Designing a minibinder for a DUF2132 domain-containing protein

A leucine lying among glutamates on a helix marks the binding site on this target, a DUF2132 domain-containing protein. The binder is a helical protein of 94 residues.

Target sequence: MSKEQPNNPLHGIKLATILEELYLEYGWEELGYALNINAFKNNPTYKSSLKFLRTTPWAREKVEKFYLKNMID

Starting binder: SRELIAAARRALDELLEMIIRADPSLAGGFGREFNRLVDEFINLLRAGASAEALEAVLRKLFRLAKEYGKPPGIESSAIAEQIREAREYAAELQ

In silico complex, binder last:
């Protein structure tokens, strides 16, 4: 069964752009707290965080869900 | 290098132009403040400032661009993408 809904709001938005927008809006400290992702709490950089999300499906899913819930306007 | 710095500036200038195109009345006060922040970013980049200092200015640019660009219809993801391009050029310099 596909996870995708007919109106997937992430269609066409790159993970890199999602992460950038979340960082610009919240900063690493707030994101780490809100998502409970230790990689965002321990000396994160944009590059290291993006690599982590690309290799860690559970973290990517948390980030994408948070973006959909909080950033879609 | 000067090429990377110019590319970073161009990405941010394109963001300003995108917003001004959507609402030309913003060329005055908003445009001046945006340009001031771009100049600050570029000066810090030339000076080899820390990633933290550079990122603080990018966050100010994002907030300003969102405040003025959202009403005429510029999506926040489009704003973030232009800032991401500037970040990529700045990161390549370091």
């Amino acid at each position: 069964m596909s996870k995708e809904q007919p109106n997937n709001p992430l269609h066409g938005i790159k993970l890199a752009t999602i992460l950038e927008e979340l960082y610009l809006e919240y900063g690493w400290e707030e994101l780490g707290y809100a998502l409970n992702i230790n990689a965002f709490k321990n000396n994160p950089t944009y590059k290291s965080s993006l690599k982590f999300l690309r290799t860690t499906p559970w973290a990517r899913e948390k980030v994408e869900k948070f973006y959909l819930k909080n950033m879609i306007d | 290098s000067r090429e990377l710095i110019a590319a970073a500036r161009r990405a941010l200038d394109e963001l300003l132009e995108m917003i001004i195109r959507a609402d030309p009345s913003l060329a005055g006060g908003f445009g001046r403040e945006f340009n001031r922040l771009v100049d600050e970013f570029i000066n810090l980049l030339r000076a080899g400032a820390s990633a933290e200092a550079l990122e603080a200015v990018l966050r100010k640019l994002f907030r300003l661009a969102k405040e003025y660009g959202k009403p005429p219809g510029i999506e926040s993801s489009a704003i973030a993408e232009q800032i991401r391009e500037a970040r990529e050029y700045a990161a390549e310099l370091q």

All structures and binding effects here are computed, and only experiments could confirm them. Every change is in the binder, and each variant is built on and compared with the incumbent, the best design so far.

1. Problem: Binder F62, on helix 3, rests against target E21, L24 and E25, while R63 grazes L24. What does F62K+R63M do? Solution: It is predicted to weaken binding greatly, and no reliable complex emerges. Losing the ring that covers target L24 is a plausible cause, though R63M may contribute.

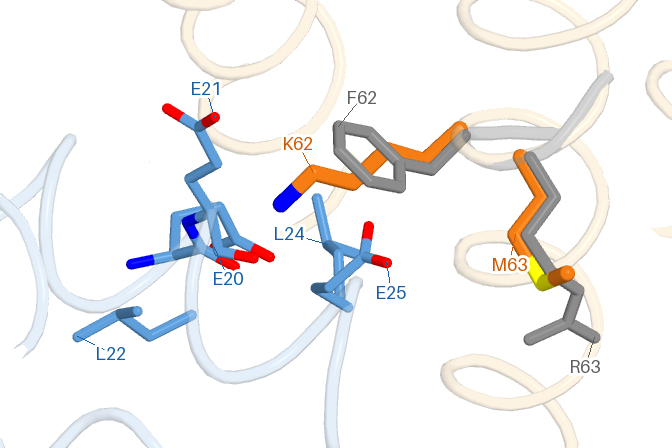
F62K+R63M laid onto the incumbent's pose near target E21, L24 and E25, with old side chains gray, new ones orange and target residues blue. The close-ups each come from a single predicted structure, whose polar contacts are dashed; the text follows the consensus of the predictions, so the two can differ.

2. Problem: Binder E55 touches and hydrogen-bonds to target Y23, and S76, on helix 4, hydrogen-bonds to target E21. How does E55V+S76K compare? Solution: Predicted binding is about the same, so the incumbent stays. V55 still touches Y23 without the hydrogen bond, binder R59 loses Y23, and K76 forms a salt bridge with E21. Gains and losses may cancel.

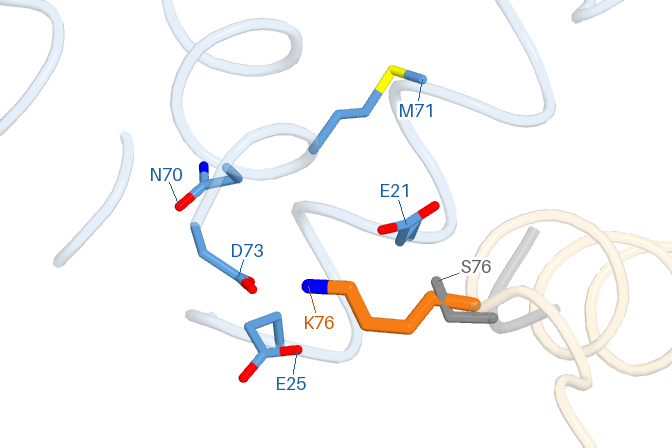
S76K near target E21 and E25.

3. Problem: Binder R84, on helix 4, lies against target A16, E20 and Y46, near the like charge of K14. What follows from pairing E55V with R84S? Solution: The calculation disfavors E55V+R84S. S84 hydrogen-bonds to E20 but misses A16 and Y46, and the binder loses its R59 contact with Y23 and its E81 bond to T17. Since E55V also appears in the neutral variant 2, suspicion falls on the shorter serine.

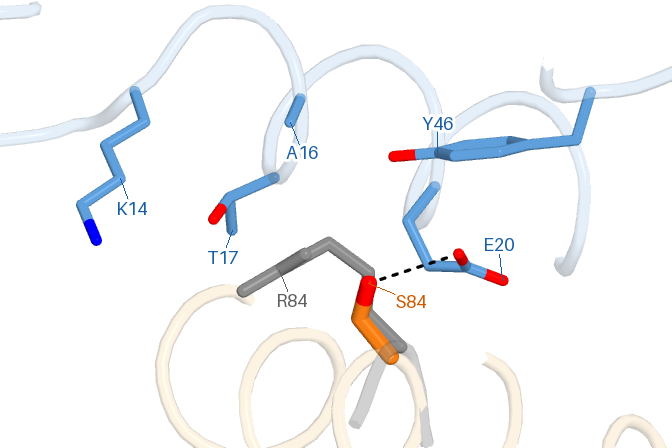
R84S near target A16, E20 and Y46.

4. Problem: Binder L58 brushes target L24, and the loop residue K70 forms a salt bridge with target D73. What comes of L58E+K70Q? Solution: This variant is expected to be a weaker binder. E58 sits near the negative target E20, Q70 makes no lasting contact, and contact with E20 passes from binder R87 to A80. Repulsion or the lost bridge could be responsible.

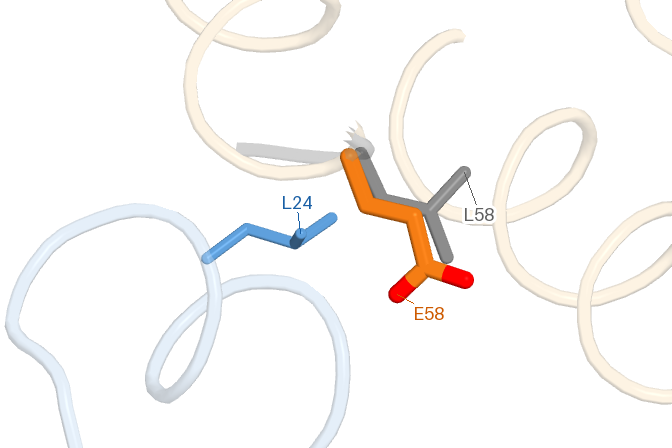
L58E near target L24.

5. Problem: Binder R59 touches target Y23 and L24 and hydrogen-bonds to the L24 backbone. R87 touches target Y46 and forms a salt bridge with E20. How does R59I+R87E fare? Solution: It is predicted to impair binding severely, with no dependable placement of the binder. Isoleucine's side chain cannot hydrogen-bond, and E87 would probably repel E20.

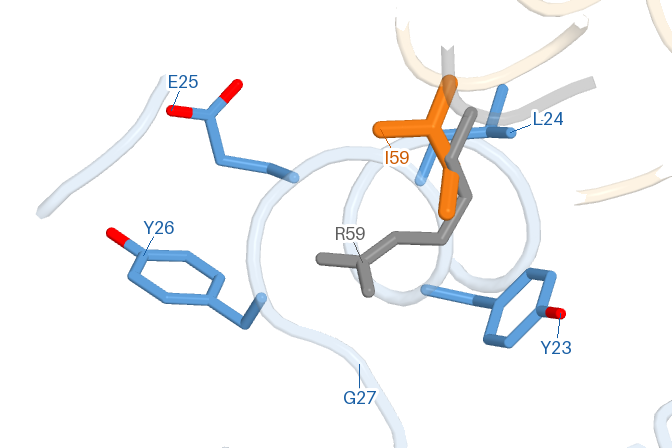
R59I near target Y23, L24 and E25.

6. Problem: Binder L58 only skims target L24, and A91, on helix 4, has no stable target contact. What is the effect of L58Y+A91E? Solution: The pair is predicted to strengthen binding and becomes the incumbent. Y58 still only skims L24, E91 comes just within reach of target K47, and binder R59 loses Y23. Attraction to K47 may help, but these contacts explain little.

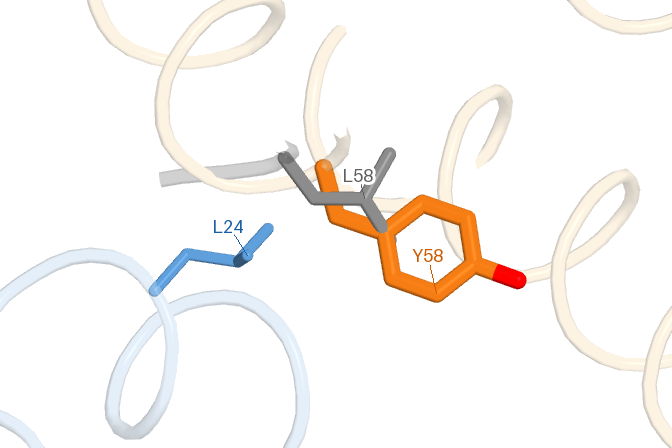
L58Y near target L24.

7. Problem: On helix 4, binder S77 lightly touches target I13, T17, E21 and Y67, while A80 sits against E20 and E21. What happens with S77Y+A80K? Solution: A much weaker binder is expected, and the complex cannot be modelled with confidence. Larger side chains may not fit where this helix approaches the target, even a lysine facing glutamates.

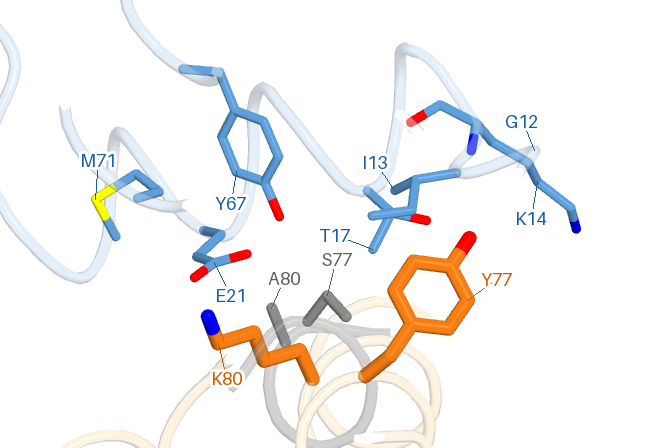
S77Y+A80K laid onto the incumbent's pose near target I13, T17, E21 and Y67.

8. Problem: Binder F62 covers target E21, L24 and E25, and the loop residue G69 makes no lasting target contact. How does F62Y+G69A perform? Solution: The calculation favors it, and both changes are kept. Y62 stays against L24 and E25 and adds a hydrogen bond to E25, while A69 remains out of contact. Tyrosine may suit this mix of greasy and acidic surface, though alanine could also steady the loop.

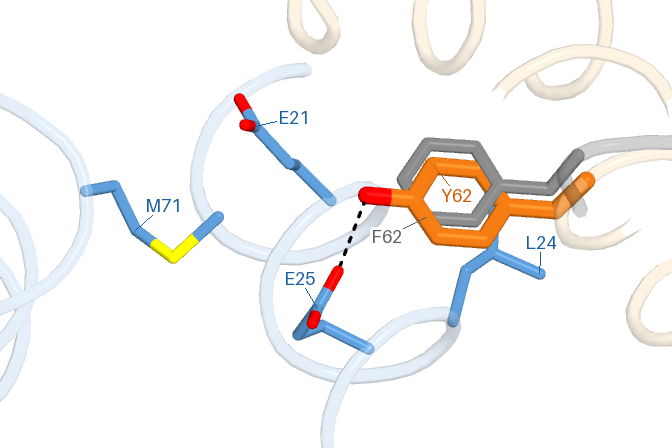
F62Y near target E21, L24 and E25.

9. Problem: Binder R59 now only grazes the target from Y23 to G27, while Y62 rests on L24 and E25 and hydrogen-bonds to E25. What does R59Y+Y62L bring? Solution: Predicted binding weakens sharply, and no trustworthy arrangement is found. Leucine lacks the ring and hydroxyl, and tyrosine removes a positive charge near an acidic surface. Either could matter.

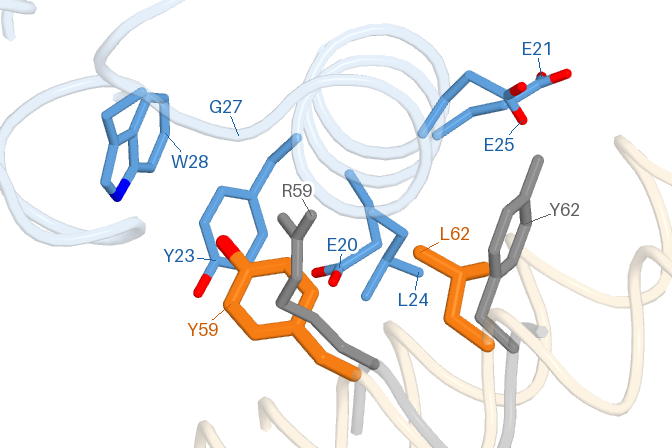
R59Y+Y62L laid onto the incumbent's pose near target Y23, L24 and E25.

10. Problem: Neither binder A27, on helix 2, nor L54, on helix 3, holds a contact with the target. What does A27S+L54P do? Solution: It is predicted to improve binding and becomes the incumbent. The new residues also stay off the target, but binder R59 regains its contact and backbone hydrogen bond with target L24. A subtle adjustment of helix 3 is possible, though the cause is unclear.

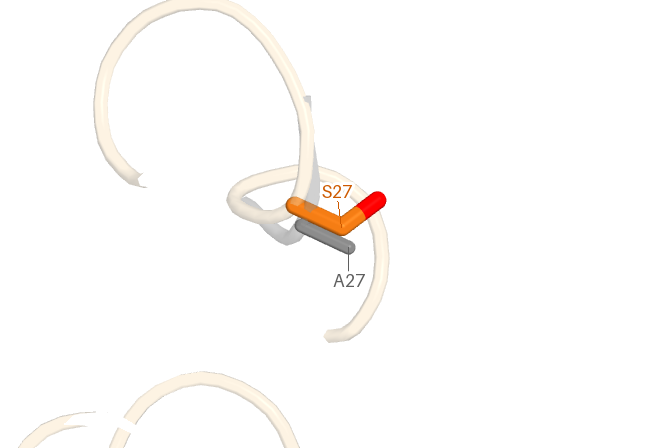
A27S, with no target residue close enough to be drawn.

11. Problem: Binder Y58 brushes target L24, while E81, on helix 4, forms a salt bridge with target K14 and a hydrogen bond with T17. How does Y58L+E81D compare? Solution: It is strongly disfavored by the calculation. L58 still brushes L24, and D81 keeps T17 but loses K14. Binder A80 loses target E20 as R87 gains Y23. Aspartate may be too short for the bridge, and undoing L58Y may also cost something.

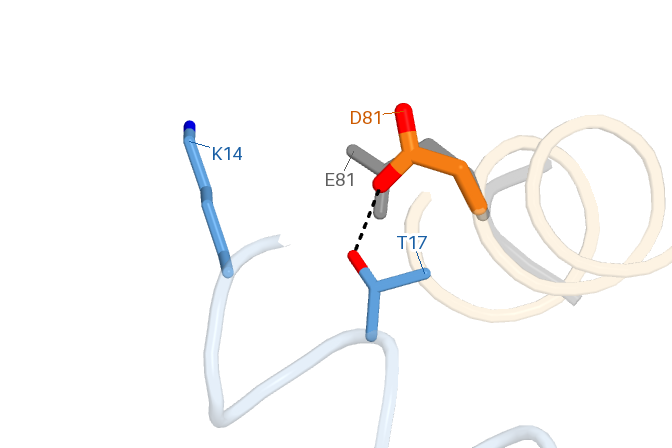
E81D near target K14 and T17.

12. Problem: Binder Y62 lies across target E21, L24 and E25, hydrogen-bonding to E25, which R63 just reaches. What results from Y62D+R63W? Solution: The pair is predicted to impair binding greatly, leaving the binder's position uncertain. Aspartate would put a negative charge beside glutamates and uncover L24, and tryptophan removes a nearby positive charge.

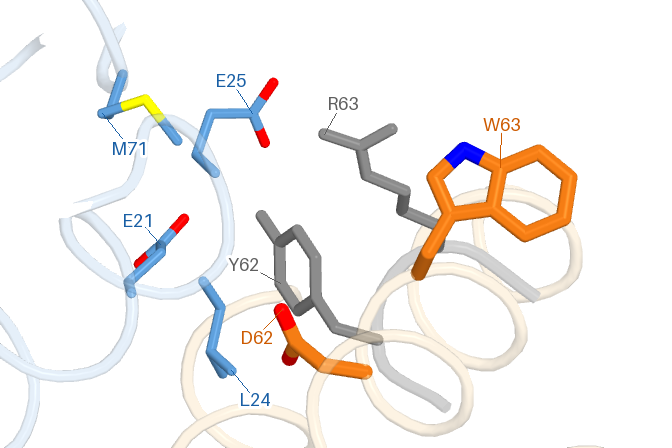
Y62D+R63W laid onto the incumbent's pose near target E21, L24 and E25.

13. Problem: Binder R63 has slight contact with target E25, and E81 links to target K14 and T17. What about R63E+E81T? Solution: This is expected to be a far weaker binder. E63 grazes target L24, and T81 only skims T17, which binder R84 now hydrogen-bonds to. Binder R59 loses L24, and Y62 loses E21. The K14 bridge is missing, as in variant 11, but added acid on helix 3 may share the blame.

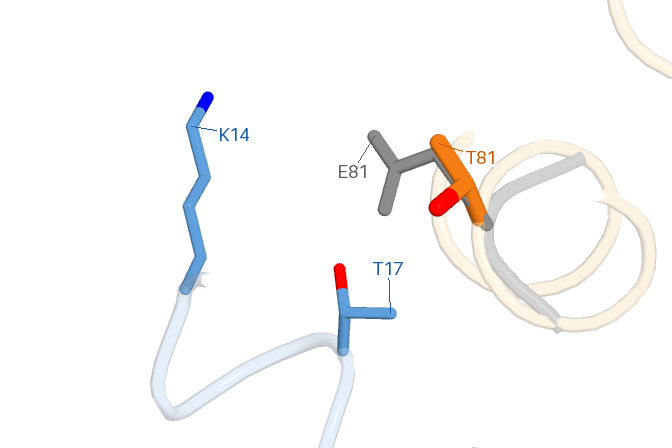
E81T near target K14 and T17.

14. Problem: Binder Y62 spans target E21, L24 and E25, and S77 lightly meets target T17, E21 and Y67. How does Y62Q+S77V fare? Solution: The calculation heavily disfavors it. The binder adopts a different pose, in which neither new residue holds a target contact. Glutamine can hydrogen-bond, so the ring may be what is missed, though valine could also crowd the interface.

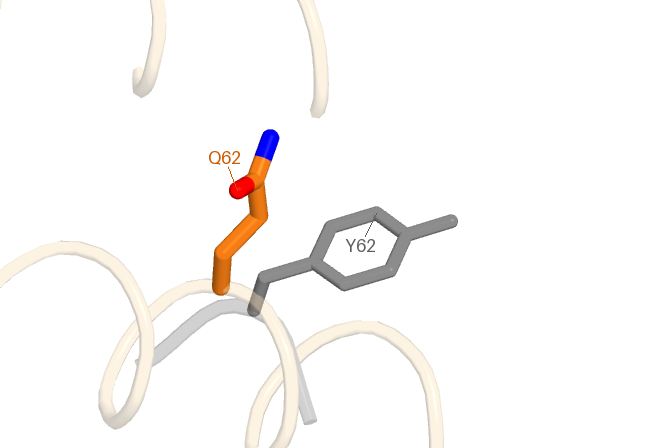
Y62Q, with the old binder laid onto the new pose and no target residue close enough to be drawn.

15. Problem: Binder R84 and R87 both lie against target E20 and Y46, with R84 also touching A16 and R87 forming a salt bridge to E20. What does R84K+R87Q do? Solution: It is predicted to weaken binding markedly, and no convincing complex forms. Lysine keeps the charge and glutamine stays polar, but neither has arginine's broad, flat tip, which may suit this glutamate and tyrosine.

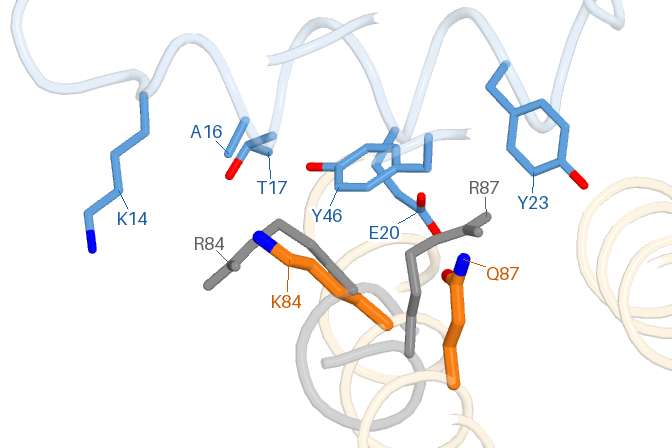
R84K+R87Q near target A16, E20 and Y46.

16. Problem: Binder Y62 covers target L24 and hydrogen-bonds to E25, while R87 touches target Y46 and pairs with E20. What follows from Y62D+R87D? Solution: A far weaker binder is expected, with no reliable docking. Both aspartates would face target glutamates, so repulsion probably compounds the lost contacts.

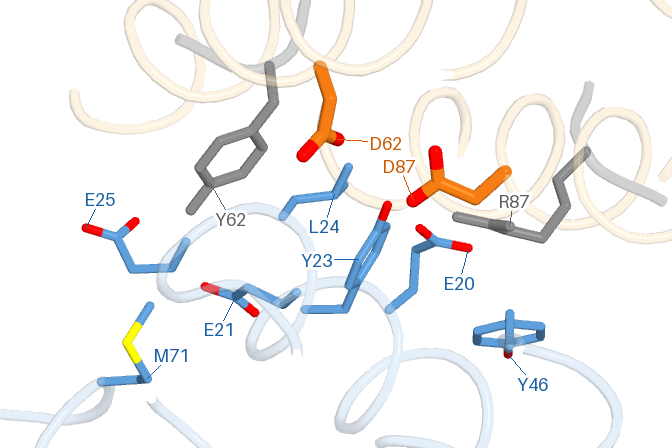
Y62D+R87D laid onto the incumbent's pose near target E20, L24, E25 and Y46.

The best design is variant 10, which carries A27S+L54P+L58Y+F62Y+G69A+A91E. It is predicted to bind far more strongly than the start, with a confidently modelled interface.

Final binder: SRELIAAARRALDELLEMIIRADPSLSGGFGREFNRLVDEFINLLRAGASAEAPEAVYRKLYRLAKEYAKPPGIESSAIAEQIREAREYAEELQ

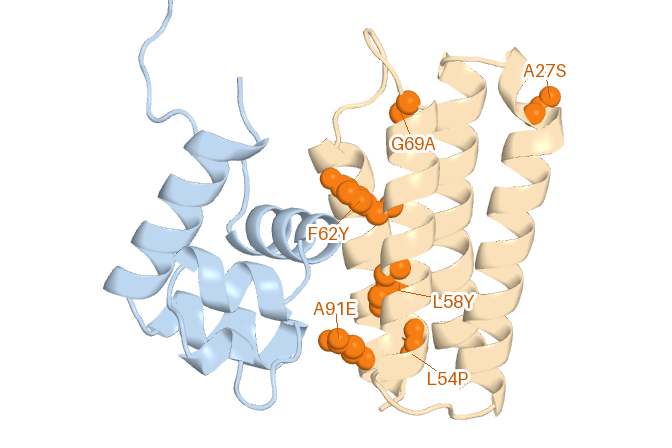
The final complex, with the target pale blue, the binder pale orange and side chains that differ from the start as orange spheres.

What does this target want? The predictions favor a binder that covers target L24 and offers positive charges and hydrogen-bond donors to the surrounding glutamates. On binder helix 3, that means an aromatic ring at 62, preferably tyrosine, and arginine at 59 for the backbone of target L24 and E25. Binder K66 also pairs with E25, though it is never varied.

On helix 4, the predictions favor arginines at 84 and 87 against target E20 and Y46, glutamate at 81 to reach target K14 and T17, and small residues at 77 and 80. Binder I83, also untested, adds cover for L24. Positions 55 and 76 appear more tolerant.

The calculation disfavors variants that put acids at binder 58, 62, 63 or 87, remove the ring at 62, shorten 81 or 84, or enlarge 77 and 80. Because the changes all come in pairs, each single-position preference remains an inference.